Client: My target is a UPF0033 domain-containing protein from Alphaproteobacteria.

Target sequence: MKKSDFTGLKCPLPVLKAKRVIKKMKQGESHQFLSDDPGSPIDFSHLCEVENLELNFVKTNGIFLFNIRKR

Starting nanobody, numbered sequentially: DVQLVESGGGLVQPGGSLRLSCAASGRTFSTSIMGWFRQAPGKAREFVVAINRFDMTLDAVSLEGRFTISRDNAKNTVYLQINSLRPEDTAVYYCASFPQSPRFIPLTEDNVDYWGQGTLVTVSS

This is the structural model for those sequences.
């Protein structure tokens, strides 16, 4: 699974950069995004709701890991 | 309701490998997010790894990829493969089931629907 590391970036940059990657994804493709910005859970949840994307995430060692799948 | 039964724990040597199993019963296993947590002696229970219905996995960064989750929907079973075992991996390992949510699913202990009883893994020092 491909990964993009956006740690160190602040809202709204992680979600904006993720949106560019998601635009290039094929149906059924998955991608993991890393962020340490506290606003990312809200930003990524809103993005996935609006774009009808599958989202699971966890916070571990101060880092959010967002797994996104294009339906 | 879902019932989760772990097995496969035991005593292993450092550097060894072990496979844990979690047999699930009840409805919606194949669509559930399944995961593993662990609790070392005297420590809080911590997230290890999870898998969703599309076989997408999330794993704790500190585990350095040594923990691999898989599922077999025909057997309603989730597996945890643990490689390169270290003494600090000694813990009770718990299978967990999370509720389905299309909007927001933080995979934390507080959001677990169902827990297994746990299986003990001991890595000799």
């Amino acid at each position: 699974m491909k990964k993009s590391d956006f740690t160190g970036l602040k809202c709204p940059l992680p979600v904006l950069k993720a949106k560019r990657v998601i635009k290039k994804m094929k149906q059924g493709e998955s991608h993991q995004f890393l962020s340490d910005d506290p606003g990312s859970p809200i930003d990524f949840s809103h993005l996935c709701e609006v774009e009808n994307l599958e989202l699971n995430f966890v916070k571990t060692n101060g880092i959010f890991l967002f797994n996104i799948r294009k339906r | 309701d879902v019932q989760l039964v772990e097995s496969g724990g035991g005593l292993v040597q450092p550097g060894g490998s072990l496979r844990l199993s979690c047999a699930a019963s009840g409805r919606t296993f194949s669509t559930s997010i399944m995961g593993w947590f662990r609790q070392a002696p005297g420590k809080a229970r911590e997230f290890v790894v999870a898998i969703n219905r599309f076989d997408m996995t999330l794993d704790a960064v500190s585990l350095e990829g040594r923990f691999t989750i898989s599922r077999d929907n025909a057997k309603n079973t989730v597996y945890l493969q643990i490689n390169s075992l270290r003494p600090e991996d000694t813990a009770v390992y718990y299978c967990a089931s999370f509720p389905q949510s299309p909007r927001f699913i933080p995979l934390t202990e507080d959001n677990v629907d169902y827990w297994g009883q746990g299986t003990l893994v001991t890595v000799s020092s």

Consultant: Every structure and change in binding described here is a prediction, not a measurement.

Client: The starting baseline has no reliable pose to show what its CDR3 residues Arg103 and Leu107 touch. Would R103G with L107N change binding?

Consultant: Yes, it is predicted to weaken. The mutant cannot be placed reliably either, so contacts offer no explanation.

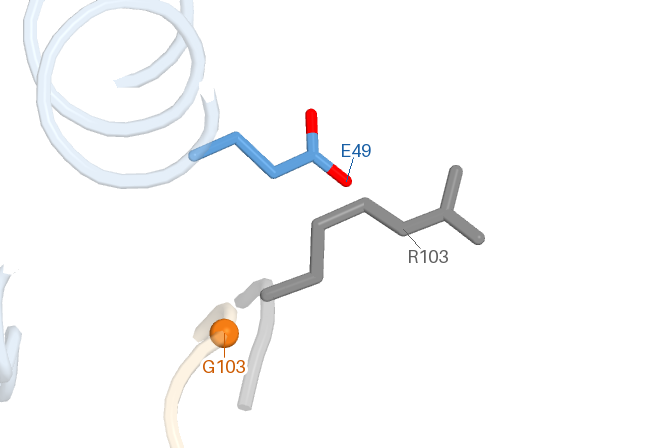
R103G near target Glu49, with the old side chain gray, the new one orange and target residues blue. These views use one predicted model apiece and draw its polar contacts as dashes; some don't hold up in repeat predictions, and the text doesn't count them.

Client: Is a mutant with F104L and L107V, both at CDR3 positions without known partners, worse than the baseline?

Consultant: Yes, its predicted binding is worse. Both side chains shrink while staying hydrophobic, but the pose remains uncertain, and so does the cause.

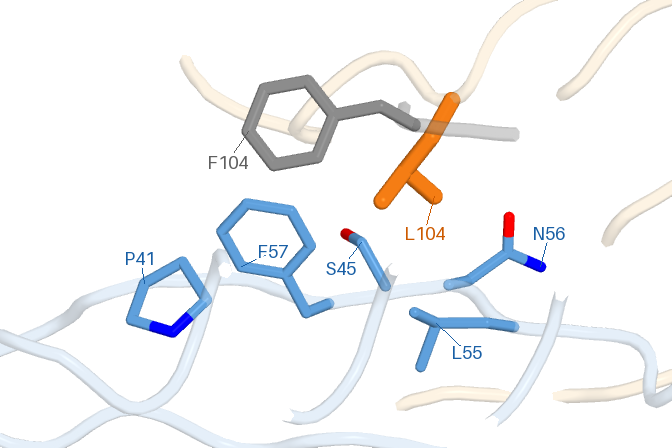
F104L with target Ser45, Leu55 and Phe57.

Client: Leu58, in CDR2, also lacks established contacts. Should I expect L58D with L107I to leave binding intact?

Consultant: Expect a change for the worse. Replacing a hydrophobic side chain with a charge may be costly, but no dependable pose supports that guess.

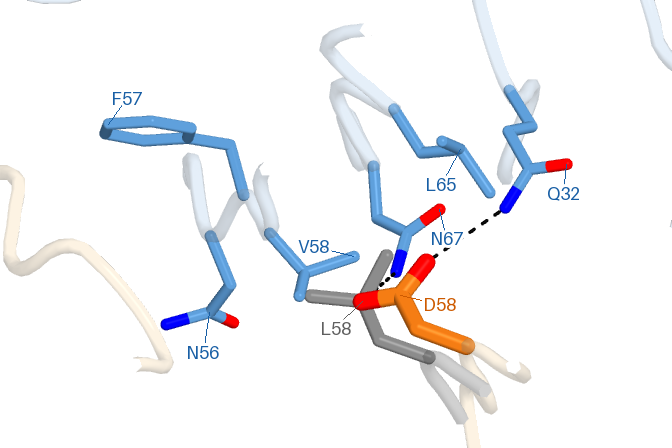
L58D with target Phe57, Val58 and Leu65.

Client: My colleague thinks F54Y, at another unplaced CDR2 residue, binds more poorly than the baseline. Is that true?

Consultant: No, predicted binding is comparable. Tyr54 rests against target Glu54 and Arg69, and its added hydroxyl apparently brings little. The baseline stays.

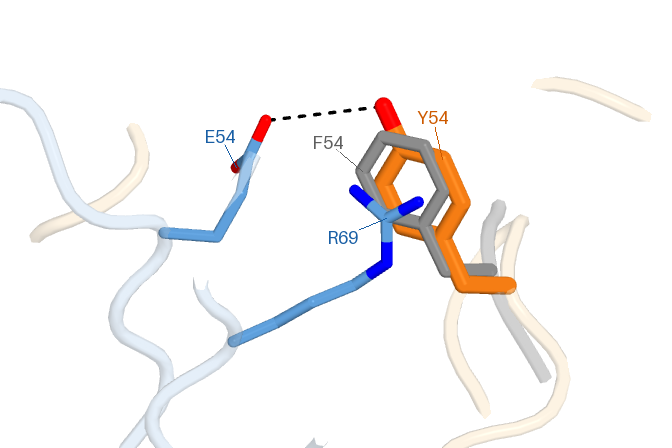
F54Y with target Glu54 and Arg69.

Client: Can F54Q with M56H be regarded as beneficial? Neither CDR2 residue has clear partners in the baseline.

Consultant: No, the pair is predicted to be detrimental. Both positions become more polar, but without a trustworthy pose I cannot say what is lost.

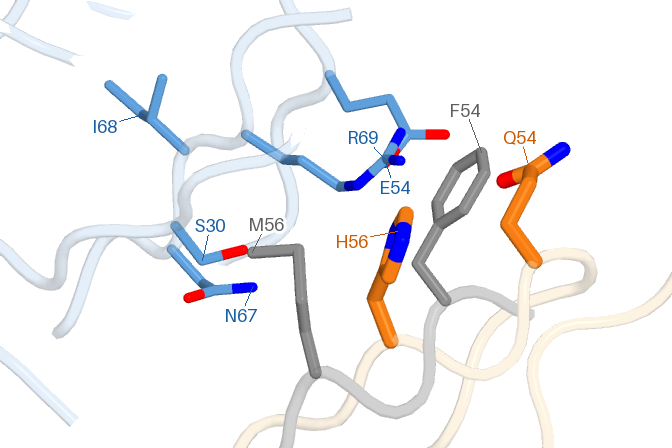
M56H and F54Q with target Ser30, Glu54, Asn67, Ile68 and Arg69.

Client: Would L58F with T108D, in CDR2 and CDR3, make any difference? The old residues' contacts are again unknown.

Consultant: Yes, modelled binding is stronger, and this becomes the baseline. Phe58 lies against target Asn56, Phe57, Val58 and Asn67, while Asp108 makes no lasting contact. Covering that strand surface could help, though neither mutation is isolated.

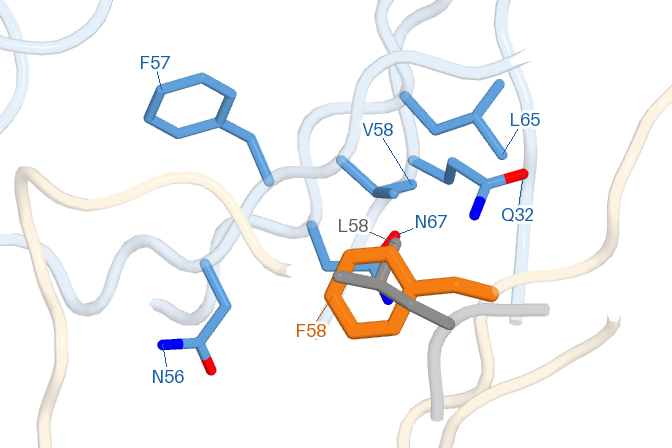
L58F with target Asn56, Phe57, Val58 and Asn67.

Client: Besides Phe58's contacts, the binder's Phe104 now meets target Ser45 and Glu49. Is the F58L, F104I mutant worse?

Consultant: No, the two are predicted to be comparable, so the baseline stands. Leu58 trades target Asn56 for Leu65, and Ile104 adds Cys48 and Leu55. The binder's Arg103 gains target Asn52 and Leu53, while its Phe54 leaves Glu54. Gains and losses may cancel.

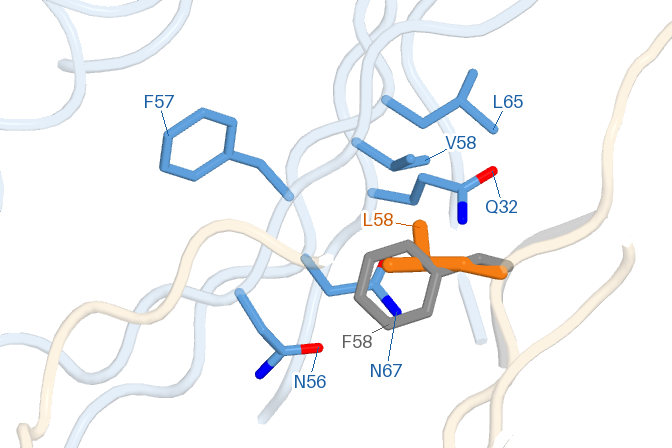
F58L with target Asn56, Phe57, Val58, Leu65 and Asn67.

Client: In CDR2, Thr57's backbone hydrogen-bonds to target Gln32 and Asn67, and Asp59 grazes Leu65. Should I expect T57I with D59V to change binding?

Consultant: Yes, for the better in the prediction, and both carry forward. Ile57 keeps the backbone bonds, and Val59 only brushes target Thr60 and Leu65. Nearby, the binder's Ala60 meets target Thr60, and the backbones of Val61 and Ser62 bond to Asn61. The benefit may come from seating this whole stretch better.

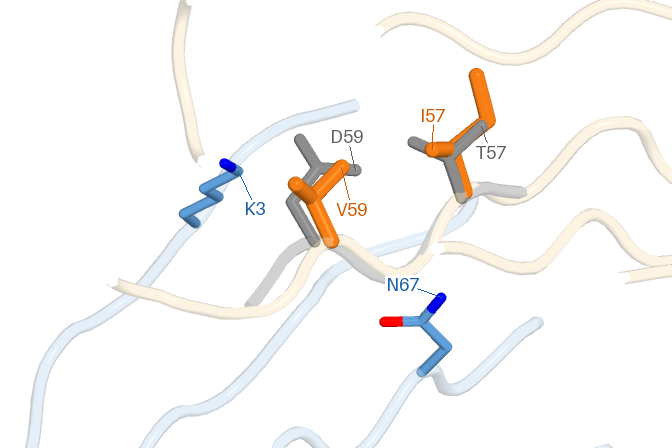
T57I and D59V with target Lys3 and Asn67.

Client: Val59 makes only those light contacts, while Phe104 now sits against target Ser45, Cys48, Glu49 and Leu55. My colleague thinks V59Y with F104H binds more poorly. Do you agree?

Consultant: Yes, predicted binding is far poorer. His104 merely skims target Ser45 and Phe57, and Tyr59 hardly reaches Leu65. The binder's Ile57 and Val61 also lose backbone bonds. A polar ring probably suits the site between helix and strand badly, though Tyr59 may share the blame.

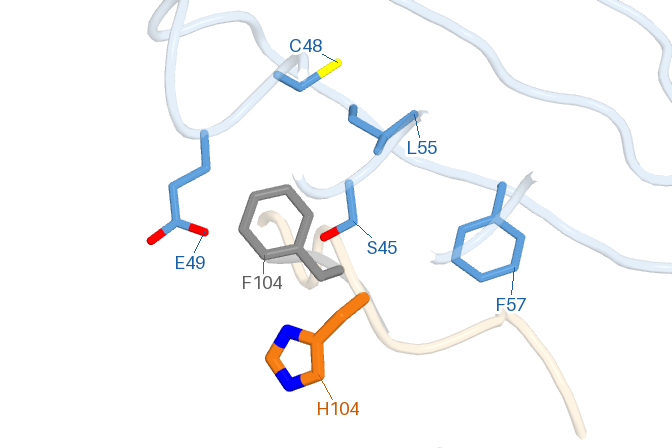
F104H with target Ser45, Cys48, Glu49, Leu55 and Phe57.

Client: The binder's Leu107 pairs its backbone with target Phe57 and leans on Val58. Can L107D be considered beneficial?

Consultant: No, it is predicted to be highly detrimental, and the pose becomes unreliable. Aspartate has the same backbone groups, so the likely trouble is a charge beside hydrophobic Val58, unsettling the pairing.

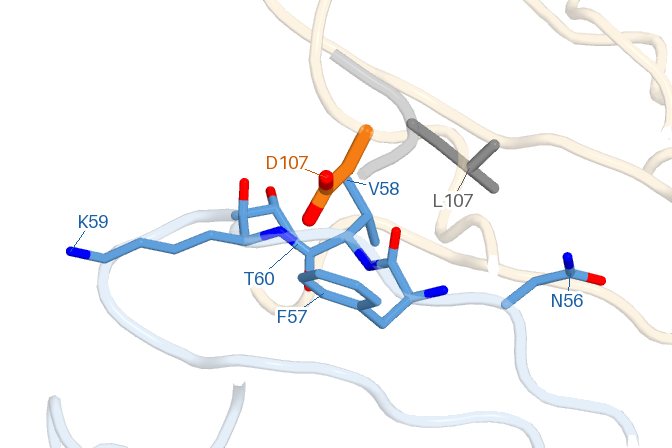
L107D, laid onto the earlier design's pose, with target Phe57, Val58 and Thr60.

Client: In CDR2, Arg53 forms a salt bridge with target Glu54, and Phe54 rests on Glu54 and Arg69. Would R53N with F54D alter binding?

Consultant: Yes, computed binding is much weaker. Asn53 finds no steady partner, and the binder's Met56 loses target Ile68. Asp54 still meets Arg69 but lies close to the target's negative Glu54. Exchanging attraction for repulsion plausibly explains the drop.

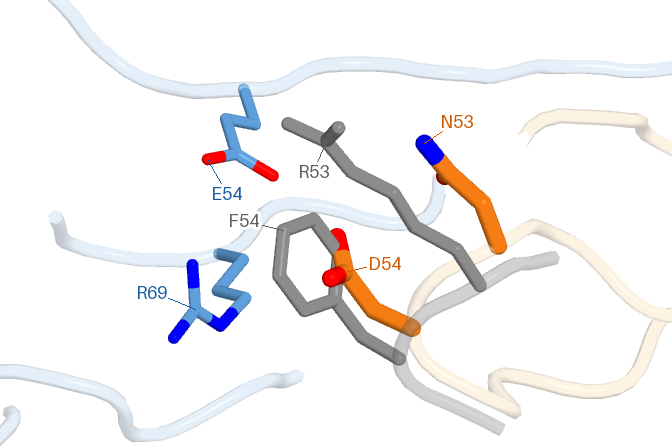
F54D and R53N with target Glu54 and Arg69.

Client: Phe58 covers target Asn56 through Val58 and Asn67, and Arg103 touches Glu49. Is the F58G, R103K mutant worse?

Consultant: Yes, far worse by prediction. Gly58 scarcely contacts target Gln32 and Leu65, and Lys103 holds nothing consistently. The binder's Asn52 loses its hydrogen bond to target Asn56, and its Arg53 nears the like-charged Arg69. Removing the ring probably leaves a gap, and lysine's charge alone may not substitute for arginine.

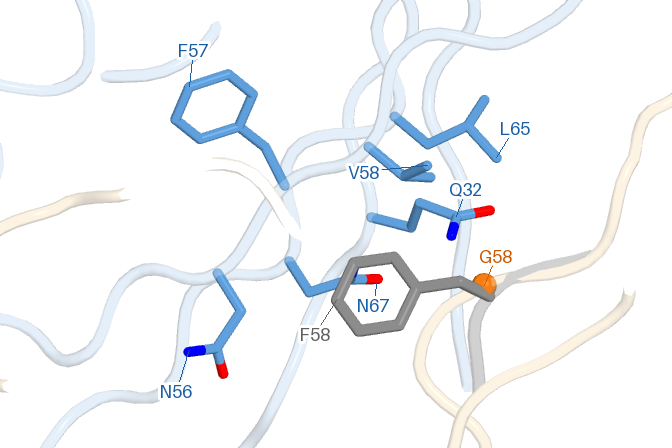
F58G with target Gln32, Asn56, Phe57, Val58, Leu65 and Asn67.

Client: With Phe58 on that same patch, should I expect F58L alone to leave binding intact?

Consultant: Expect an improvement, making this the baseline. Leu58 keeps the ring's partners and adds target Leu65, although the binder's Met56 and Val61 lose Met1 and Ile63. Branched leucine may fit better here. It restores the starting residue, so the earlier gain with L58F may have depended on T108D or on the surrounding sequence.

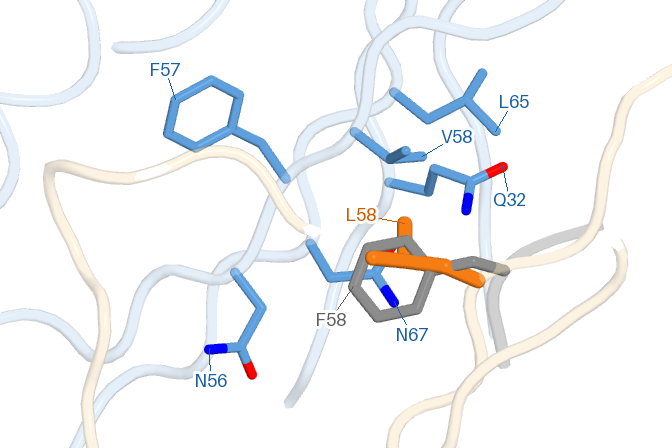
F58L with target Asn56, Phe57, Val58, Leu65 and Asn67.

Client: In CDR3, Pro99 has no stable target contact, and Phe104 currently touches just Ser45 and Glu49. Is my colleague right that P99E with F104I binds more poorly?

Consultant: No, it is predicted to bind more strongly, and both mutations are kept. Ile104 adds target Cys48 and Leu55, while Glu99 stays unengaged. The binder's Arg103 settles against target Asn52, Leu53 and Glu54, though Leu107 leaves Val58. Isoleucine may nestle better between helix and strand, but its earlier pairing was neutral, so Glu99 or the background could matter.

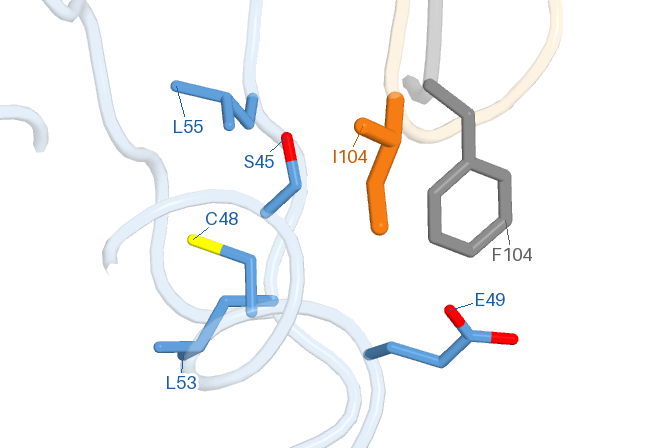
F104I, with the old binder laid onto the new pose, beside target Ser45, Cys48, Glu49, Leu53 and Leu55.

Client: Val59 brushes target Leu65. Ile105, in CDR3, pairs its backbone with Leu55 and Phe57 and presses on Asn56. Can V59D with I105V be regarded as beneficial?

Consultant: No, the predicted loss is large. Val105 keeps the pairing but loses target Asn56, and Asp59 still skims Leu65. The binder's Ser62 loses its backbone bond to Asn61, and its Glu64 loses a salt bridge with Lys3. Reduced packing and a charge beside Leu65 could both contribute.

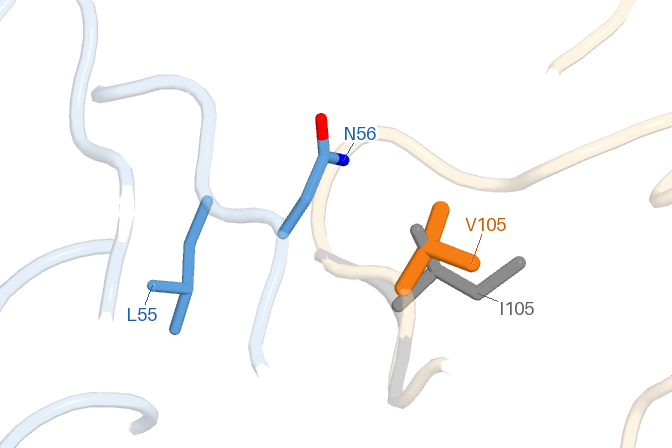
I105V with target Leu55 and Asn56.

Client: Phe54 still rests on target Glu54 and Arg69, and Ile105 on Asn56. Would F54E with I105A bind differently from the baseline?

Consultant: Yes, more weakly in the model. The binder's new glutamate hardly touches either partner, and Ala105 keeps only the backbone pairing. Met56, Leu58 and Ser62 also lose target contacts, though Asp108 gains a bond to the target's Lys59 backbone. Lost packing is the likely cause. Alanine is smaller than valine, yet this pair costs less, hinting that Asp59 hurt the previous mutant.

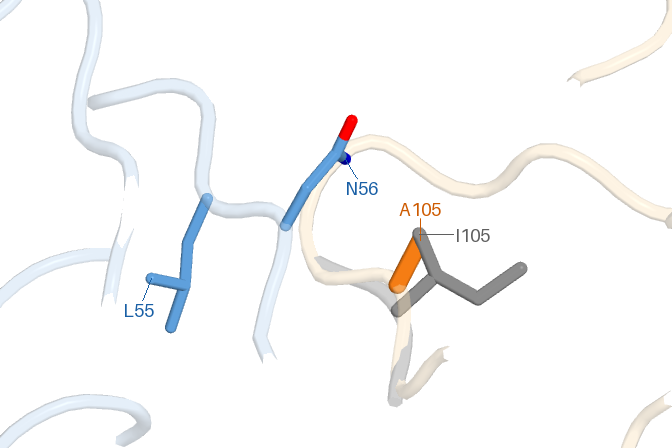
I105A with target Leu55 and Asn56.

Client: Which design is best overall?

Consultant: The one carrying T57I, D59V, P99E, F104I and T108D. Its predicted binding is far better than the start's, and its interface is confidently modelled.

Final sequence: DVQLVESGGGLVQPGGSLRLSCAASGRTFSTSIMGWFRQAPGKAREFVVAINRFDMILVAVSLEGRFTISRDNAKNTVYLQINSLRPEDTAVYYCASFEQSPRIIPLDEDNVDYWGQGTLVTVSS

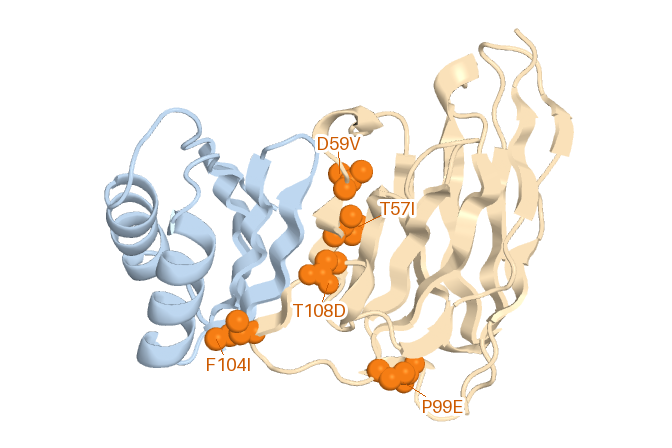
The final complex, with the target pale blue, the binder pale orange and side chains that differ from the start as orange spheres.

Client: What does this target want from a binder?

Consultant: The predictions favor a CDR3 that pairs with the target's Leu55 to Phe57 strand through the backbones of binder residues 103, 105 and 107. They favor arginine at 103, bonding to the target's Cys48 and Leu53 backbone, isoleucine at 104 between helix and strand, isoleucine at 105 over Asn56, and leucine at 107.

In CDR2, they favor arginine at 53, an aromatic ring at 54 against target Glu54 and Arg69, methionine at 56 against Ile68, isoleucine at 57, leucine at 58 over Phe57 and Leu65, and valine at 59. Binder framework residues 60 to 64 extend the interface to target Thr60, Asn61 and Lys3.

Above all, the predictions disfavor aspartate at 107. With less certainty, because these mutations came in pairs, they disfavor acids at 54, 58 or 59, glycine at 58, histidine at 104, and shorter side chains at 103 or 105.